Interviewer: A phenylalanine stands out from one helix of the site. What protein does it belong to, and what binder do we start with?

Designer: The target is a STAS domain-containing protein from Phytohabitans houttuyneae, possibly one domain of it, and the binder is a helical miniprotein of 71 residues. Every structure and every shift in binding here comes from computation, not experiment.

Interviewer: The target reads: MIFSHQVRKTPDAVQVLLSGEIDLAVKKELHDVLHDVVAASPTVTEVDLREVTFLDCTGIGELVGAYLDARRRGQILIVTRPQAFVREVLDLVNTLTLLTSRPAALVGGDVQTRAPSPCP

The starting binder reads: PESIRKEFKDELKEKLEKRVSSKEQERVEEVFDTLADKFEKLIEKIGNPNYTKYYKRFLESLEDFLLKLVN

A model of the two together, with the target as the first chain:
Amino acid sequence: MIFSHQVRKTPDAVQVLLSGEIDLAVKKELHDVLHDVVAASPTVTEVDLREVTFLDCTGIGELVGAYLDARRRGQILIVTRPQAFVREVLDLVNTLTLLTSRPAALVGGDVQTRAPSPCP
Amino acid sequence: PESIRKEFKDELKEKLEKRVSSKEQERVEEVFDTLADKFEKLIEKIGNPNYTKYYKRFLESLEDFLLKLVN
């Protein structure tokens, strides 16, 4: 399945829908999309993985990097709807909770939380 | 499948010899083996007919990730 992305904007959030297989071949496209959305300063960025069928360490690194960039800006990036295989890959490298958890006390996007380090 | 893992591990070893001590190299290789083993078990559990393709791509990304961590 060929990689693709779609961006949908709402007043309160931006949804980035990713599709297909994510690996080194699409690193630049994925990096640029995620960081362009974060740089546009949305309160919430949702990265929806419902159509993603493969994810490796390259893709995980880009997701974590975008999560940290959003957090540094006082924003929230959350990963949603990983399919079973992708969910297990995120779990085996210890990033599933970090990327899929909504901060418990989000108020206006300025809540500080201490996330665990993305994997060793 | 075992030959694919060996190919990437040998490449990792060669690149690490130029960058880190023997102790650090051994630790990185242990991490490679651990995650490769976990991923193998995952793709076997799912029974995906493309598991050899996915395994190779995962191992390549793992090698790249580990090399970035040591630098």

How do they meet?

Designer: The binder's second helix covers that phenylalanine, target Phe85, along with Val89 and Leu92. Its third helix runs past target Glu21, Asp23, Phe54, Asp56 and Cys57. Each step mutates the best binder so far, the template, and is compared with it.

Interviewer: What comes of Leu35 to Met, Ile43 to Val, Ile46 to Trp and Glu60 to Leu?

Designer: Predicted binding is essentially unchanged, so the template stays. Met35 settles against target Leu92 and Val93, Leu60 against target Leu24, and Val43 and Trp46 still meet target Phe85. Binder Phe39 loses target Val89, which may offset the gains.

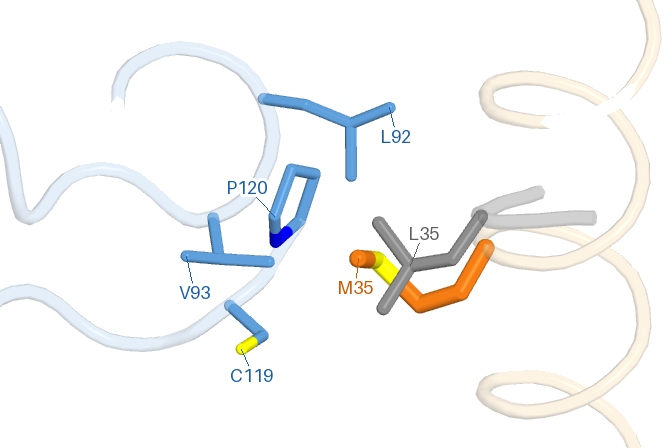
Leu35 to Met near target Leu92 and Val93, with the old side chain gray, the new one orange and target residues blue. Only one of the repeated predictions is pictured each time, with dashes for its possible hydrogen bonds; the text goes by what most predictions agree on, which may be fewer bonds.

Interviewer: And Phe39 to Ser, Ile43 to Arg, Ile46 to Arg and Tyr54 to Glu?

Designer: That scores far below the template, with no reliable placement on the target. Polar groups replace three greasy side chains around target Phe85, and an acid replaces the tyrosine that hydrogen-bonded to target Glu21. Either change could contribute.

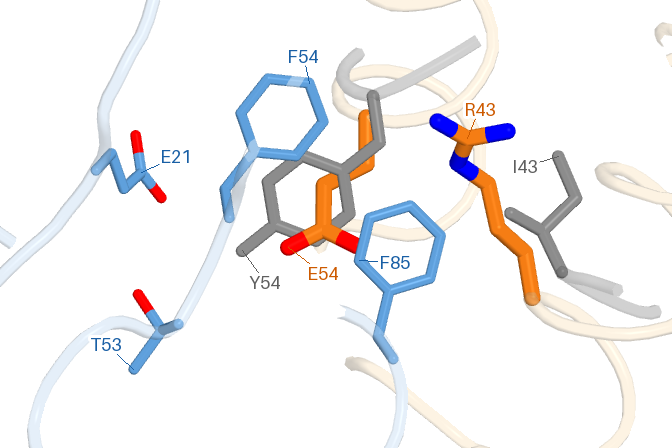
Tyr54 to Glu and Ile43 to Arg, with target Glu21, Phe54 and Phe85.

Interviewer: What about Arg57 to Leu with Phe58 to Val?

Designer: The pair is predicted to diminish binding sharply, and the docking becomes uncertain. Leucine cannot make arginine's salt bridges to target Glu21 and Asp23, and valine is much smaller than the ring that lay on target Asp56 and Cys57.

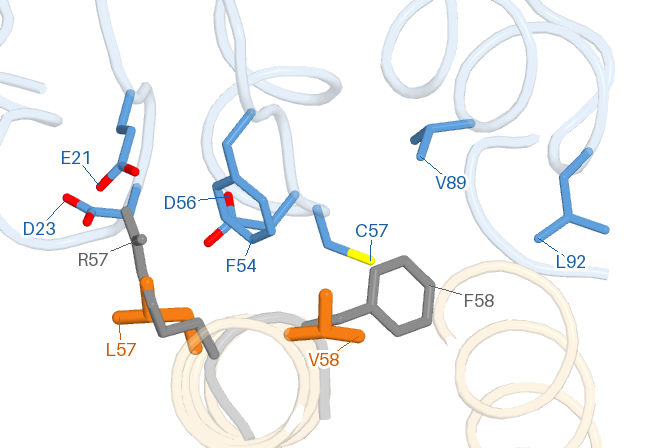
Arg57 to Leu and Phe58 to Val, with target Glu21, Asp23, Asp56 and Cys57.

Interviewer: How does Phe58 to Ile do alone?

Designer: It ranks far worse. The contacts move from target Asp56 and Cys57 to Phe54 and Phe85, while binder Phe39 loses target Phe85. Isoleucine is hydrophobic too, so the ring's size and shape probably matter.

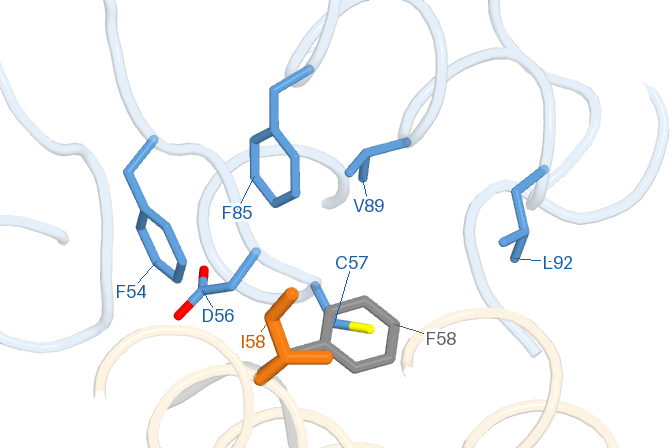
Phe58 to Ile among target Phe54, Asp56, Cys57 and Phe85.

Interviewer: Take Phe39 to Leu, Pro49 to Asp, Tyr54 to Arg and Arg57 to Lys.

Designer: Predicted binding is reduced. Lys57 preserves the salt bridges, and position 49 stays clear of the target. However, Leu39 keeps target Phe85 without reaching Val89 or Leu92, and Arg54 trades the hydrogen bond to target Glu21 for one to Thr53's backbone. Thinner hydrophobic coverage is a plausible cause.

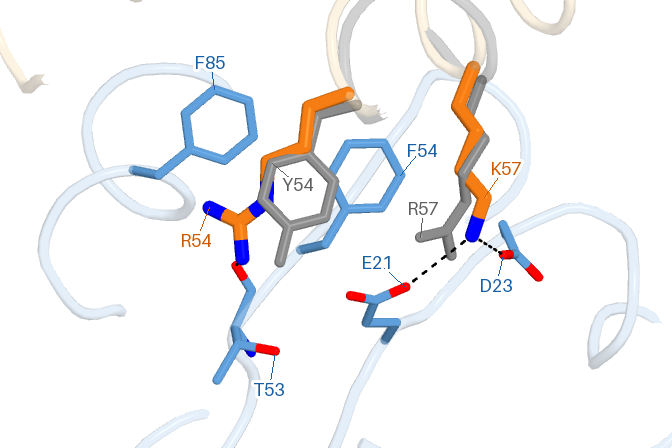
Arg57 to Lys and Tyr54 to Arg, with target Glu21, Asp23, Thr53 and Phe54.

Interviewer: What follows from Leu35 to Val, Leu42 to His, Glu60 to Val and Phe65 to Val?

Designer: Together they are predicted to be harmful. His42 hydrogen-bonds to target Glu88 but leaves Phe85 and Val89, perhaps a poor exchange. Val65 rests on target Cys57 and Pro120, while Val35 and Val60 contribute little contact.

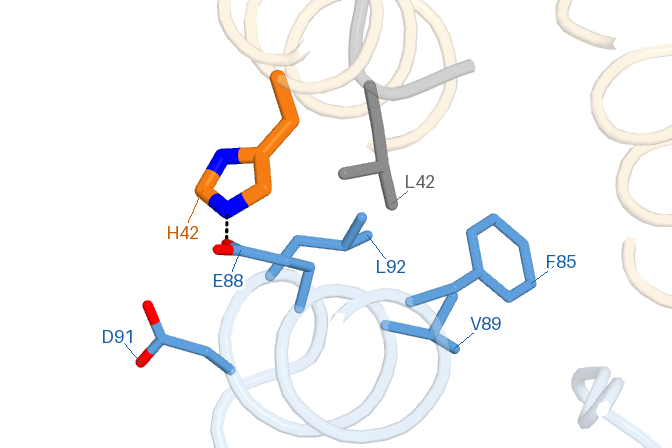
Leu42 to His near target Phe85, Glu88, Val89 and Leu92.

Interviewer: And Ile43 to Val with Lys68 to Phe?

Designer: The pair is predicted to be harmless, with no real gain, and the template stays. Val43 slips off target Phe85, Phe68 removes a positive charge near target Lys27, and binder Lys45 pairs with target Glu88. Small effects may cancel.

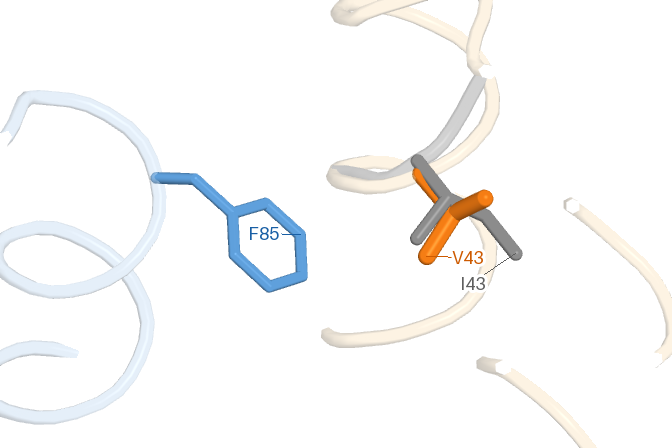
Ile43 to Val beside target Phe85.

Interviewer: How about Leu42 to Ile, Ile46 to Trp, Ser61 to Trp and Phe65 to Trp?

Designer: This variant scores far below the template and has no dependable binding arrangement. Little Ser61 sat against target Asp56 and Cys57, hydrogen-bonding to the latter's backbone. Tryptophan may not fit there, though the step doesn't isolate it.

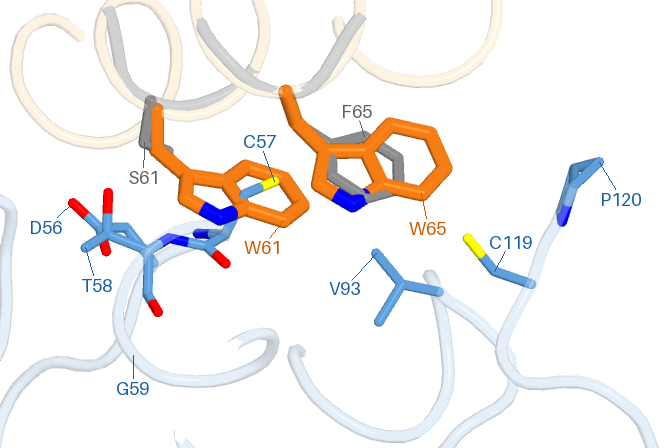
Phe65 to Trp and Ser61 to Trp laid onto the template's pose, near target Asp56, Cys57 and Cys119.

Interviewer: What does Leu62 to Phe do?

Designer: It ranks worse. The ring keeps target Cys57 and adds Cys119, but binder Ile43 and Ile46 lose target Phe85, and binder Phe39 loses target Val89. The extra bulk seems to shift how the helices sit.

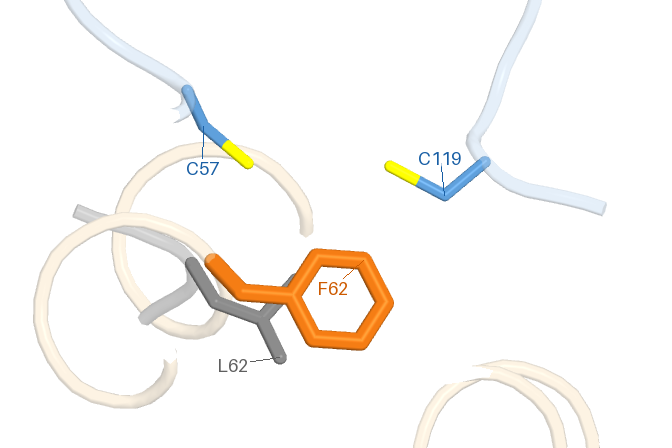
Leu62 to Phe with target Cys57 and Cys119.

Interviewer: And Leu35 to Phe with Phe39 to His?

Designer: Predicted binding is reduced. Phe35 reaches target Val93, while His39 retains target Phe85 and Leu92 but loses Val89. A smaller, more polar ring probably suits that greasy patch less well.

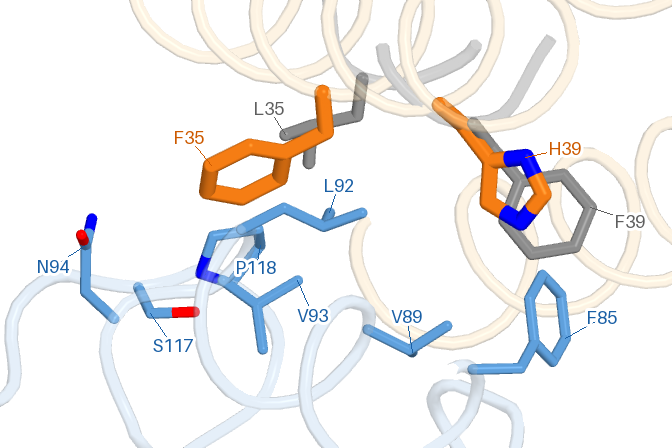
Phe39 to His and Leu35 to Phe, with target Phe85, Val89, Leu92 and Val93.

Interviewer: What about Phe65 to Met with Lys68 to Asp?

Designer: They are predicted to boost binding, and this becomes the template. Phe65 only grazed target Cys57 and Cys119, whereas flexible Met65 nestles against Cys57 and Pro118. Asp68 has no lasting contact but ends the like-charge pairing with target Lys27. The credit could belong to either.

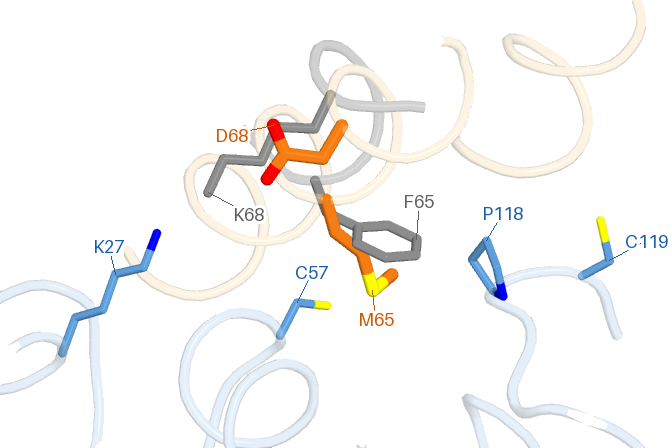
Phe65 to Met and Lys68 to Asp, with target Lys27, Cys57 and Pro118.

Interviewer: How does Leu35 to Lys fare?

Designer: Predicted binding is improved, and the mutation is carried forward. In the template, leucine lies against target Leu92 and Pro118. Lysine instead hydrogen-bonds to the backbone of Leu92, near the end of a target helix. Free carbonyls there tend to welcome a positive group, which may explain the gain.

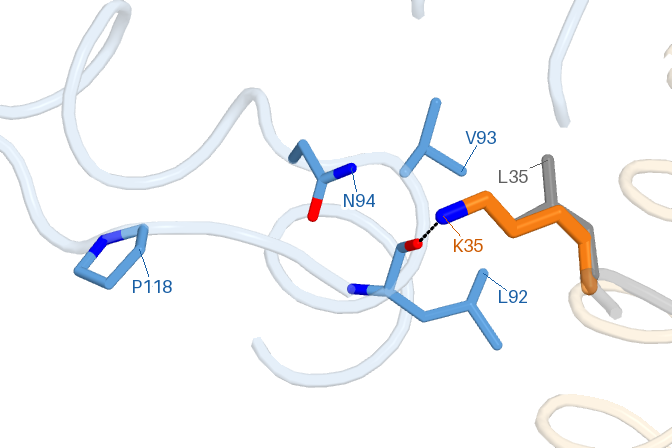
Leu35 to Lys near target Leu92, Val93 and Asn94.

Interviewer: And Lys53 to Arg?

Designer: It ranks about level, so it isn't kept. Arginine forms a salt bridge with target Glu21, which the lysine by now only brushes. Such a pair may gain little when competing with water.

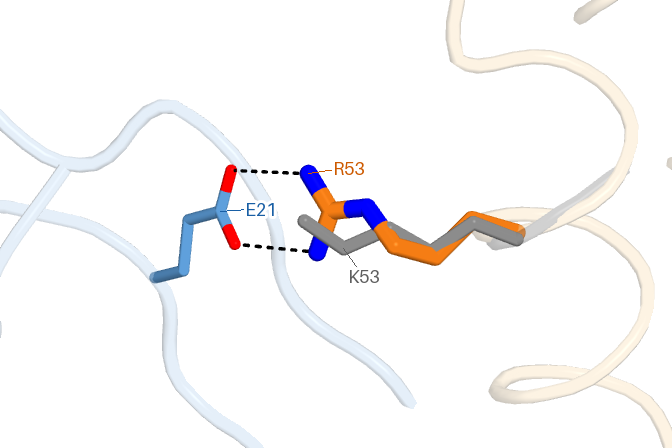
Lys53 to Arg beside target Glu21.

Interviewer: Consider Phe39 to Ile, Arg57 to Asp, Phe58 to His and Leu62 to Tyr.

Designer: The set ranks far worse, and no convincing complex emerges. Asp57 would face the target's acidic Glu21 and Asp23. Both phenylalanines that met target Leu92 are gone, and position 62 grows beside target Cys57, so there are several suspects.

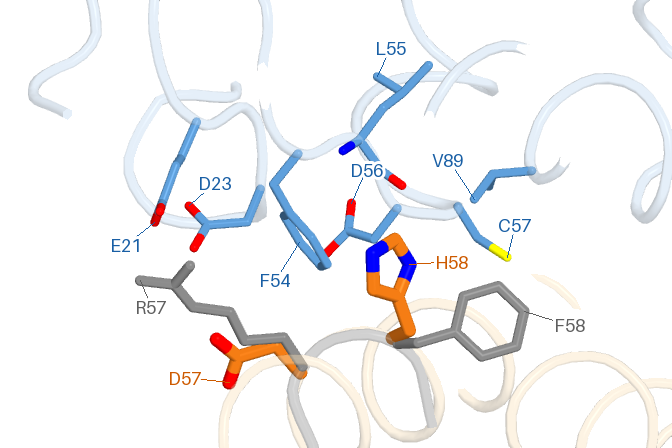
Phe58 to His and Arg57 to Asp laid onto the template's pose, near target Glu21, Asp23, Asp56 and Cys57.

Interviewer: What of Lys38 to Arg, Arg57 to His, Phe58 to Tyr and Ser61 to Ala?

Designer: Predicted binding is greatly reduced, with the binder's position unresolved. Ala61 lacks the hydroxyl to bond with target Cys57, Tyr58 adds one where a plain ring fitted, and His57 is unlikely to keep the salt bridges. Lys38 had rested on target Leu92. The effects can't be separated.

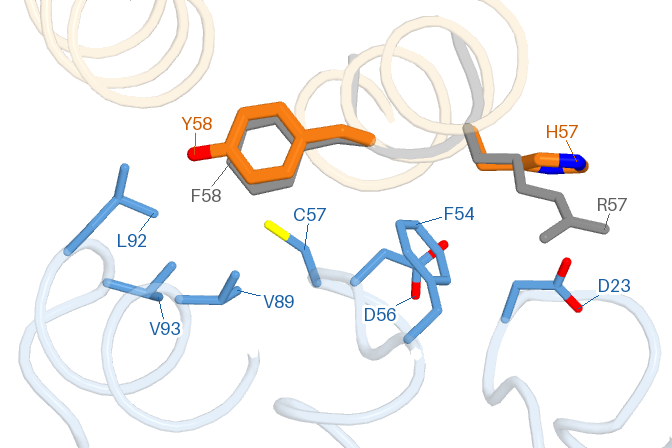
Phe58 to Tyr and Arg57 to His laid onto the template's pose, near target Asp23, Phe54, Cys57 and Leu92.

Interviewer: And Leu42 to Val by itself?

Designer: It scores below the template. Valine still touches target Phe85 and Glu88, but binder Ile43 loses target Phe85 as binder Tyr51 and Tyr54 gain it. The shorter side chain probably fills the space less well.

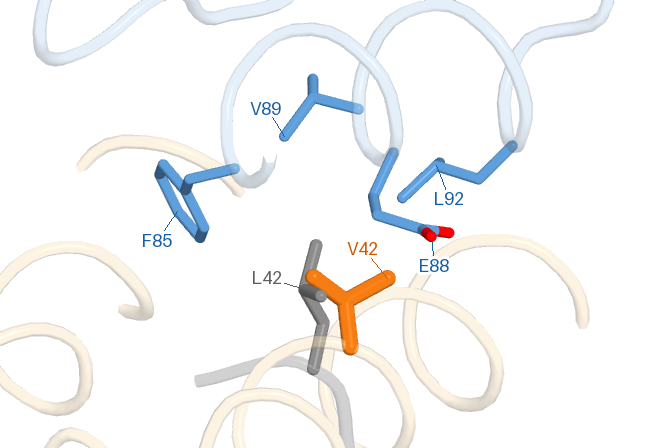
Leu42 to Val with target Phe85 and Glu88.

Interviewer: What happens with Ile46 to Lys, Lys53 to Arg, Arg57 to Gln and Glu63 to Lys?

Designer: The combination is predicted to be helpful, and all four are kept. Gln57 gives up the salt bridges but hydrogen-bonds to target Asp23 and stays on Phe54, while Arg53 pairs with target Glu21. Lys46 leaves target Phe85, and position 63 remains out of contact. Arg53 alone made no real difference, and the contacts don't settle where the gain arises.

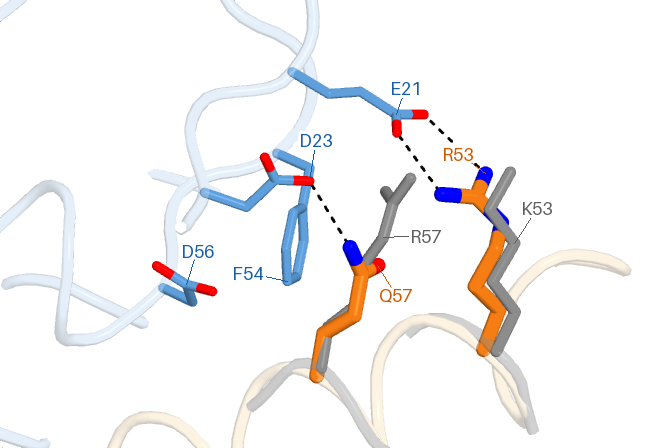
Arg57 to Gln and Lys53 to Arg, with target Glu21, Asp23 and Phe54.

Interviewer: Which design is best overall?

Designer: That one, which ranks far better than the start and has a confidently predicted interface: PESIRKEFKDELKEKLEKRVSSKEQERVEEVFDTKADKFEKLIEKKGNPNYTRYYKQFLESLKDMLLDLVN

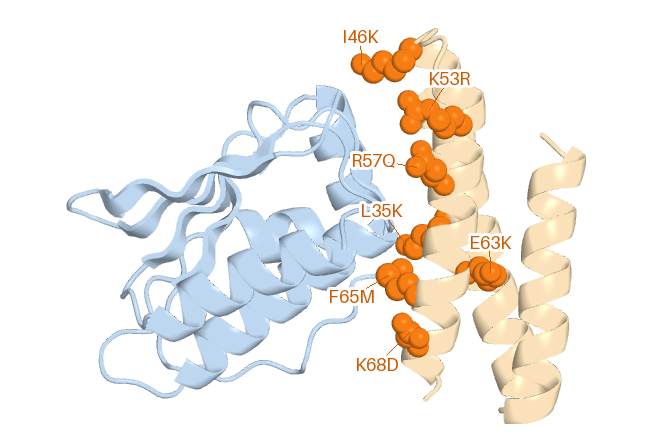
The final complex, with the target pale blue, the binder pale orange and side chains that differ from the start as orange spheres.

Interviewer: So what does this target want?

Designer: The predictions favor a hydrophobic center, with binder Phe39 and Leu42 around target Phe85, and binder Phe58 against target Cys57, Leu92 and Val93. Single mutations support Phe58 and Leu42, while the case for Phe39 rests on combinations. Beside target Cys57, they favor a small hydrogen-bonding Ser61, Leu62 over a larger ring, and Met65, which arrived together with Asp68.

At the edges, they favor binder Lys35 reaching the backbone of target Leu92, and hydrogen-bond donors at binder positions 53, 54 and 57 facing target Glu21 and Asp23. Position 57 need not be charged, nor position 46 hydrophobic. They argue against shrinking the central side chains or making them polar, adding bulk at 61 or 62, and pointing acids at the target's acidic loop.